Client: The target is a Sel1 repeat family protein from Nitrospinota: MVILMTIIIFAPAALAEQTQEERLEALCTEGNSTACFKMGERYRVVERDNKTALKFYEKACDAGYMTGCTNGGILLAMKGTPYSKDFKQARKMFDKSCEAGEDPACYNLGTLNYKEGRQKKAIKYYKKACDMGNQGGCAKEKRLKR

My starting binder is this antibody Fv: VH: QVQLQESGPGLVKPSETLSLTCTVSGYLDGNAKIHWVRQAPGKGLEWLGVIRYDGETRYNTPFTSRLTISVDTSKNQFSLKLSSVTAADTAVYYCARQELNALDHWGQGTLVTVSS VL: EIVLTQSPDFQSVTPKEKVTITCRASQSVKKLFHWYQQKPDQSPKLLIKHTSTLVSGIPSRFSGSGSGTDFTLTINSLEAEDAATYYCQQSLKGLWTFGQGTKLEIK

Predicted structure:
Amino acid sequence: MVILMTIIIFAPAALAEQTQEERLEALCTEGNSTACFKMGERYRVVERDNKTALKFYEKACDAGYMTGCTNGGILLAMKGTPYSKDFKQARKMFDKSCEAGEDPACYNLGTLNYKEGRQKKAIKYYKKACDMGNQGGCAKEKRLKR
Amino acid sequence: QVQLQESGPGLVKPSETLSLTCTVSGYLDGNAKIHWVRQAPGKGLEWLGVIRYDGETRYNTPFTSRLTISVDTSKNQFSLKLSSVTAADTAVYYCARQELNALDHWGQGTLVTVSS
Amino acid sequence: EIVLTQSPDFQSVTPKEKVTITCRASQSVKKLFHWYQQKPDQSPKLLIKHTSTLVSGIPSRFSGSGSGTDFTLTINSLEAEDAATYYCQQSLKGLWTFGQGTKLEIK
């Protein structure tokens, strides 16, 4: 009797969490960009599964959620190296969110271009980040200029 | 759908600290930025500062010594504290969410009167 | 600090007229420039972002143009509901300022 009552108390809370995740995944499948982003965050933060998180961030980005582009780009940049396919895809994702006005994406584009030897482009993107209020971009732009 | 609502006391005595809370309903990601803007009666809009969801702040220069903006991410609540207030701080105070480089969602505003 | 100066401070206009509001920045803000509408007893409402991009749901009679230091908000064929105060705002380097406002009355 006591064991059954304890299990019932736990089960409602556990079912509520599973139901929320199932609802988010269904919404993401239907093209809801925010739901896709939330799924990416769950896999990145809770499950510590960056491979799956990246897939959901890519879906969020493709559906127009720009922070999905930025976070997906970061995961690719952490995984990849200069001139790798991962860096190329990271730049593509950062291009979307940088053009949409996300200053961290512009900063990261500066960094990837710098690491690939494109100093003039790196300065350009750091300056763009600085214009958007990214103070790290201001510092990098200043440091790289003669 | 993001909605913002300011709350706090409507009357504050001179020299005391004005304290306001902005409660945000709806989803905010880690790059979300919330601004505080005020408007004295019959006057224009004045930008006070911004906080990112991770706690990074930037203040308008005249307010750097008196203004503190903070966030409680567990409640999606953003706080404004303005110390040593005078009658010049009487205004409607707004919180607003940044989208790109502009403010696309605004709270309804709350009037704070500084009076003896 | 980047000062934004709007012109005119006040304008009384007839419906269906074309209205032009200008805003001048004390230094270049590139295209990091935005326009807001505020009706009496209401919060400001974003109309135009990044100089010329019309916000979803805003009527197409509103348009923006300019770059650098000189910016313009245009209302083609003004309607009675457009009676409001209009503010320009710049966002360069994360230190924001607003213009002083332009009040439009419809007569």

How does it sit?

Consultant: Every structure and outcome here is a computed prediction, with no laboratory measurement behind it. Numbering runs sequentially along the heavy chain (HC) and light chain (LC). HC Y27 and D29 lie against the target around F37, HC K33 forms a salt bridge with target D103, and HC L100 rests on target A100. LC K30, L32, L92 and K93 surround target D131.

Client: What about HC Y27Q with HC R58L?

Consultant: Y27, in CDR-H1, covers target T34, F37 and K38; R58, in CDR-H2, grazes target G133 and Q135. Computed binding goes down sharply, leaving no reliable pose. Losing an aromatic ring against that helix is a plausible cause, though either swap could be responsible.

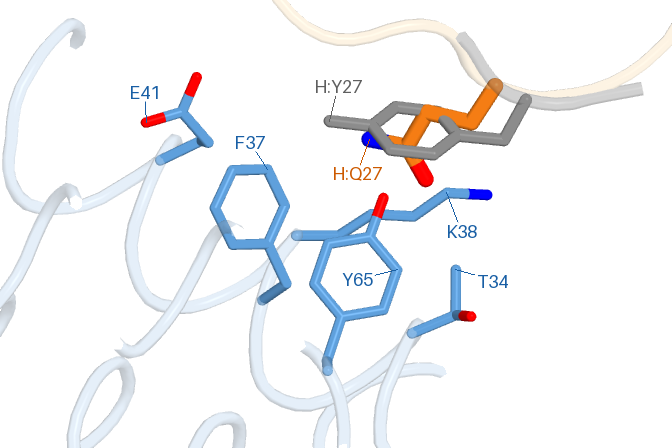
HC Y27Q is overlaid on the earlier pose near target T34, F37 and K38, with the old side chain gray, the new orange and target residues blue. Each close-up shows one of several predicted models, with close polar atoms joined by dashes; the text goes by what most predictions agree on, which may be fewer bonds.

Client: And HC N31R with LC G94A?

Consultant: N31 brushes target T67, E102 and P104, while G94 skims target D131, M132 and G133. This mutant is far inferior by the score and cannot be placed with confidence. Both swaps add bulk, so crowding may be involved.

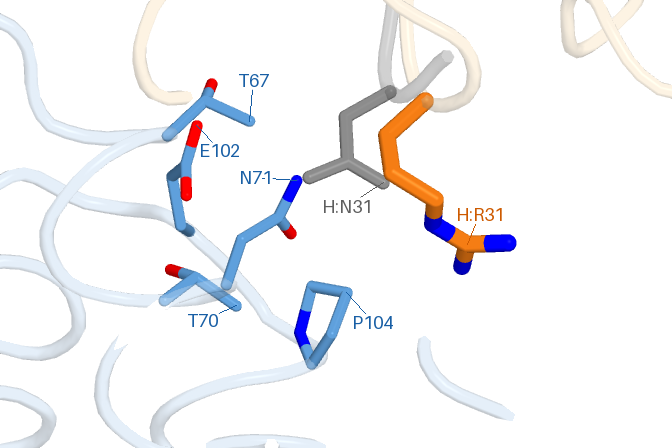
HC N31R is laid onto the earlier pose beside target T67, E102 and P104.

Client: How does HC L100K with LC G94T fare?

Consultant: L100, in CDR-H3, leans on target A100, and G94 lightly meets target D131 through G133. The pair is predicted to be strongly deleterious, with no dependable pose. A charge at a nonpolar contact could be costly, as could losing glycine's backbone freedom.

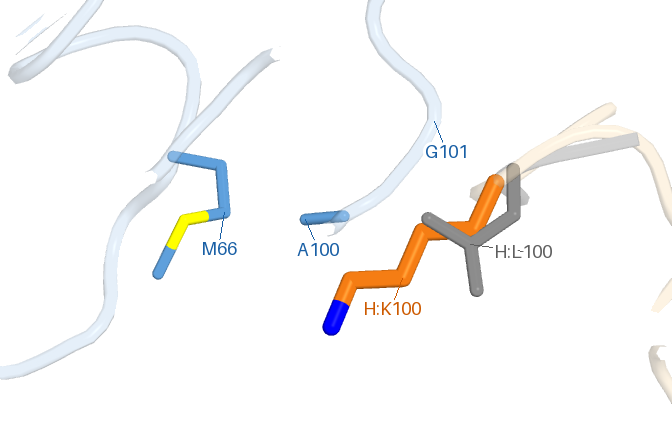
HC L100K is superimposed on the earlier pose near target M66, A100 and G101.

Client: What does LC K93R do alone?

Consultant: K93, in CDR-L3, sits against target C130 and makes a backbone-to-backbone hydrogen bond with target D131. Computed binding goes up, and this becomes the incumbent. Arginine keeps that bond, leaves C130 and approaches the like-charged target K127, which hardly explains a gain. A new hydrogen bond from HC N101 to the backbone of target G101 may contribute.

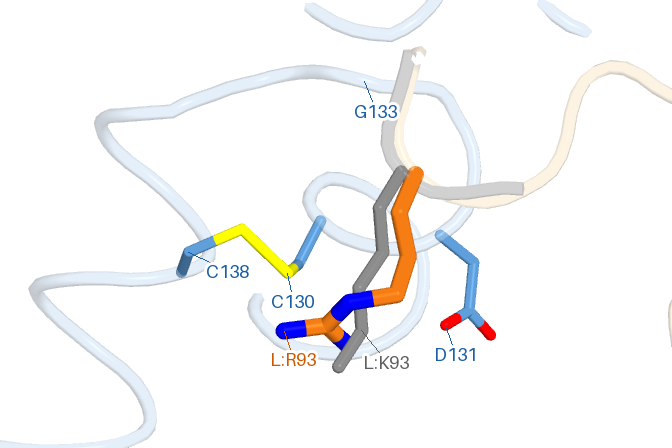
LC K93R is shown with target C130, D131 and G133.

Client: Suppose we add HC D29V and HC K33N?

Consultant: In the incumbent, D29 touches target F37 and hydrogen-bonds to target Y65, while K33 pairs with target D103. By the score, the mutant is greatly inferior. Neither new residue holds a contact, and HC Y27 loses F37. HC R52 takes up D103, HC Y53 meets target P104, and HC R58 bonds to the backbone of target G133, but these apparently cannot replace the lost polar anchors.

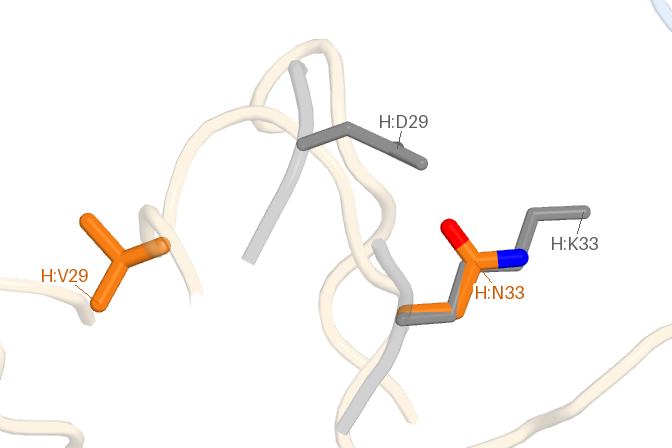
HC D29V and K33N appear with the old binder laid onto the new pose and no target residue near enough to draw.

Client: And HC L100G with LC R93K?

Consultant: L100 now contacts target A100, G101 and E102; R93 bonds to target D131 near K127. The combination is predicted to be beneficial and takes over as incumbent. Glycine only grazes A100 and G101, lysine regains target C130, and the HC N101 hydrogen bond disappears. This mutant differs from the start only by L100G, so that swap earns the credit. Perhaps a smaller, more flexible residue lets the loop settle more easily.

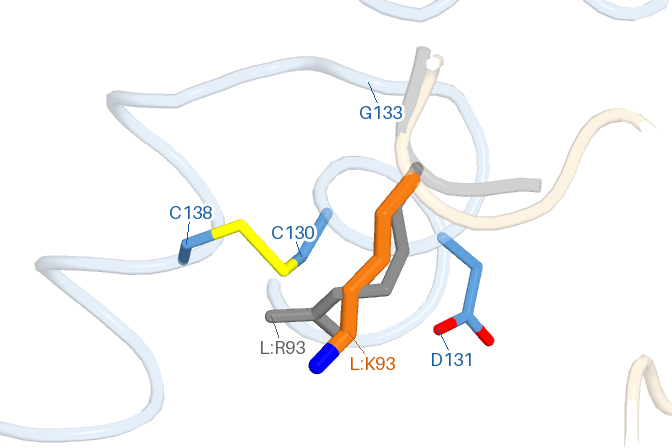
LC R93K is drawn beside target C130, D131 and G133.

Client: What happens with HC R58Y and HC N101D?

Consultant: Both make marginal contacts, R58 with target G133 and Q135, N101 with target G101 and M132. Computed binding drops steeply, and no trustworthy pose emerges. Both swaps make the binder more negative, which may suit this acidic site poorly.

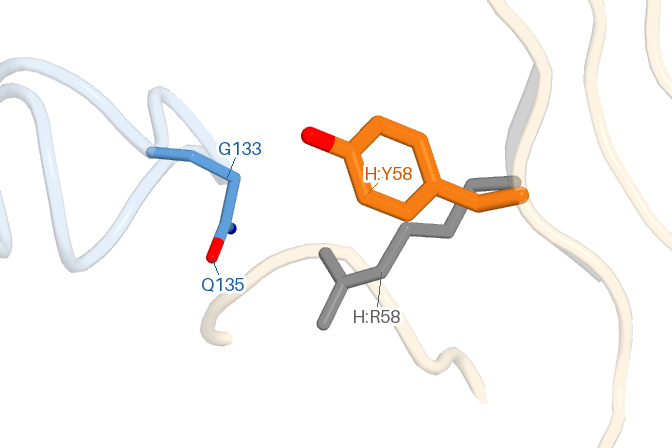
HC R58Y is overlaid on the earlier pose by target G133 and Q135.

Client: How about HC D29S by itself?

Consultant: D29 lies against target F37 and T67 and hydrogen-bonds to Y65 and T67. The swap is predicted to be deleterious. Serine keeps only F37, while HC Y27 trades target T34 for packing and a hydrogen bond with target E41. Serine is probably too short to reproduce aspartate's two bonds.

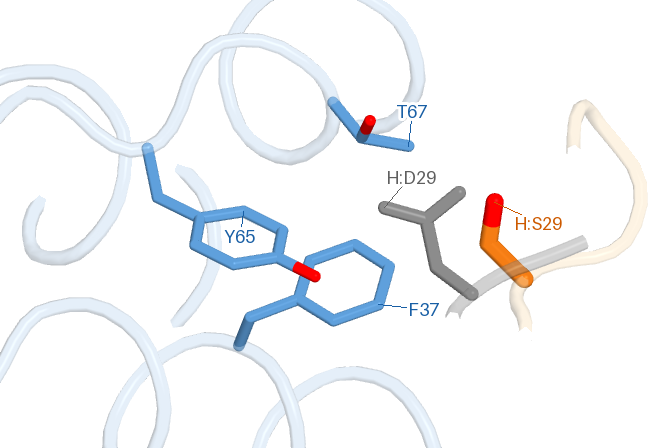
HC D29S is shown among target F37, Y65 and T67.

Client: And HC Y27F with HC N31F?

Consultant: Y27 rests on target T34, F37 and K38, and N31 just reaches target T67 and E102. The score rates this mutant far inferior, and its placement is uncertain. The missing hydroxyl at 27 might matter, or a ring at 31 might fit its polar surroundings badly; the two cannot be separated.

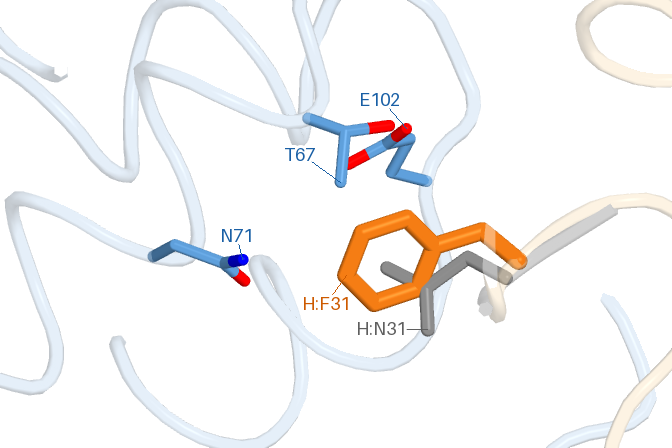
HC N31F is laid onto the earlier pose near target T67, N71 and E102.

Client: What of LC K93L?

Consultant: K93 has its contact with target C130 and its backbone bond to target D131. The swap is predicted to be roughly neutral, so the incumbent stays. Leucine preserves both interactions, suggesting that neither requires a positive charge.

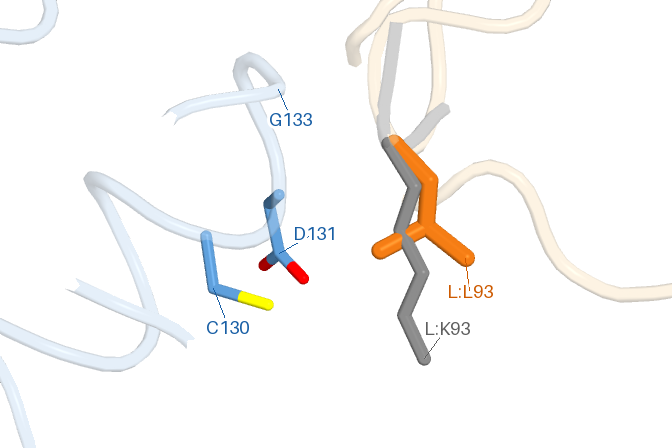
LC K93L appears next to target C130, D131 and G133.

Client: And LC L32I together with LC K93R?

Consultant: L32, in CDR-L1, presses on target D131; K93 engages target C130 and D131. Computed binding goes down. The contacts all persist, so they don't explain it. Since arginine helps in the starting design, suspicion falls on isoleucine's different branching, though that swap is not isolated.

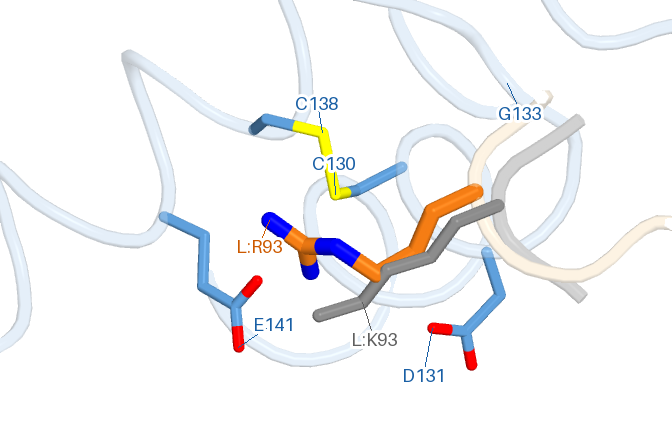
LC K93R is drawn with target C130, D131 and E141.

Client: How do HC G100I and LC G94K do?

Consultant: HC G100 skims target A100 and G101, and LC G94 skims target D131 through G133. The prediction is severely deleterious, with no credible pose. One or both sites may lack room for a large side chain.

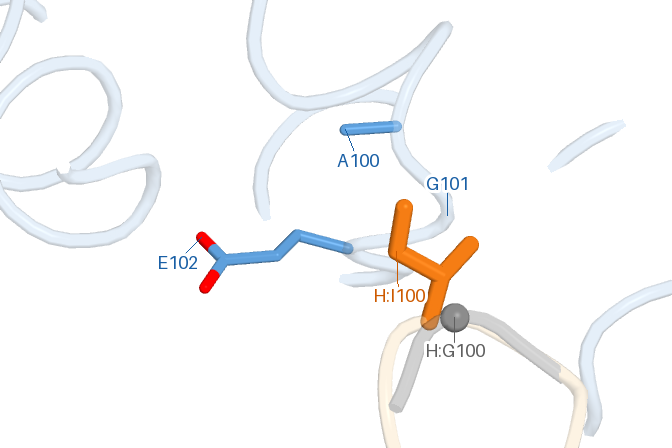
HC G100I is superimposed on the earlier pose beside target A100, G101 and E102.

Client: What about HC N31S?

Consultant: N31 has only faint contact with target T67 and E102. The mutant is inferior by the score, although serine gains a hydrogen bond to T67. The contacts offer no clear explanation; asparagine's size and polarity may simply fit better.

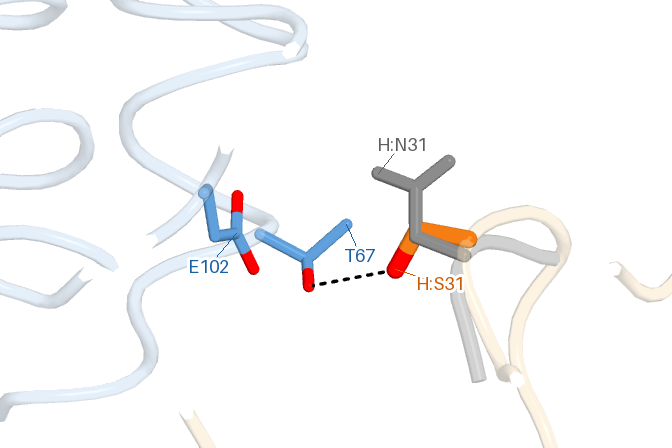
HC N31S is shown with target T67 and E102.

Client: And HC D29L with HC R58Q?

Consultant: D29 meets target F37 and T67 and bonds to Y65 and T67; R58 brushes target G133 and Q135. Computed binding falls a long way, leaving the pose unresolved. Leucine's side chain cannot hydrogen-bond, a likely cost, but losing R58 may matter too.

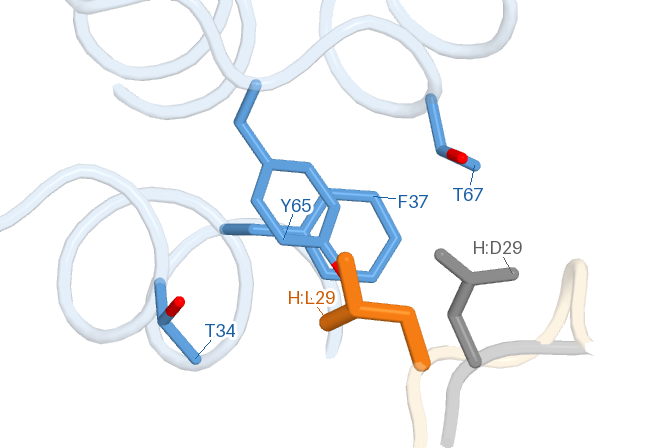
HC D29L is overlaid on the earlier pose near target F37, Y65 and T67.

Client: What comes of HC E56S with LC K93R?

Consultant: E56, in CDR-H2, has no lasting target contact; K93 touches target C130 and bonds to target D131. This mutant is superior by the score and becomes the incumbent. S56 also stays clear of the target, R93 retains only the backbone bond, and HC R52 gains a salt bridge with target D103. Removing a nearby negative charge may free R52, but neither swap can be credited alone.

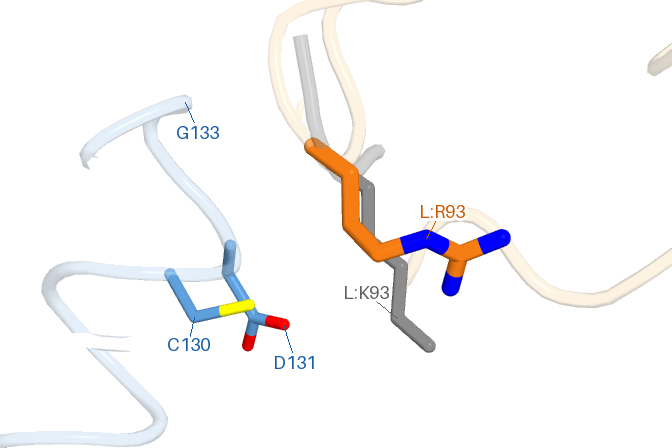
LC K93R appears alongside target C130, D131 and G133.

Client: Which design ranks highest overall?

Consultant: That one, carrying HC E56S, HC L100G and LC K93R. It is far superior to the start by the score, with a confidently predicted interface: VH: QVQLQESGPGLVKPSETLSLTCTVSGYLDGNAKIHWVRQAPGKGLEWLGVIRYDGSTRYNTPFTSRLTISVDTSKNQFSLKLSSVTAADTAVYYCARQEGNALDHWGQGTLVTVSS VL: EIVLTQSPDFQSVTPKEKVTITCRASQSVKKLFHWYQQKPDQSPKLLIKHTSTLVSGIPSRFSGSGSGTDFTLTINSLEAEDAATYYCQQSLRGLWTFGQGTKLEIK

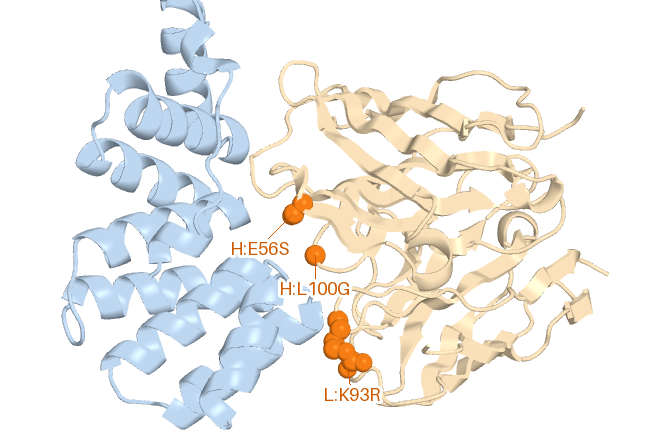
The whole final complex shows the target in pale blue and the binder in pale orange, with side chains that differ from the start as orange spheres.

Client: So what does this target want from a binder?

Consultant: The predictions favor three anchors. Around target F37, they favor tyrosine at HC 27 for packing and aspartate at HC 29 for hydrogen bonds to target Y65 and T67. At the acidic patch, they favor positive HC K33 and R52 against target D103, with HC N31 bonding to target E102. Around target D131, they favor a salt bridge from LC K30, leucines at LC 32 and 92, and a backbone bond from LC 93, where arginine can help and lysine or leucine is tolerated. Glycine is preferred at HC 100.

They disfavor replacing HC D29 or N31. Every mutant that changes HC R58 or LC G94 also loses much computed binding, always alongside another swap, so those lightly touching positions deserve caution too.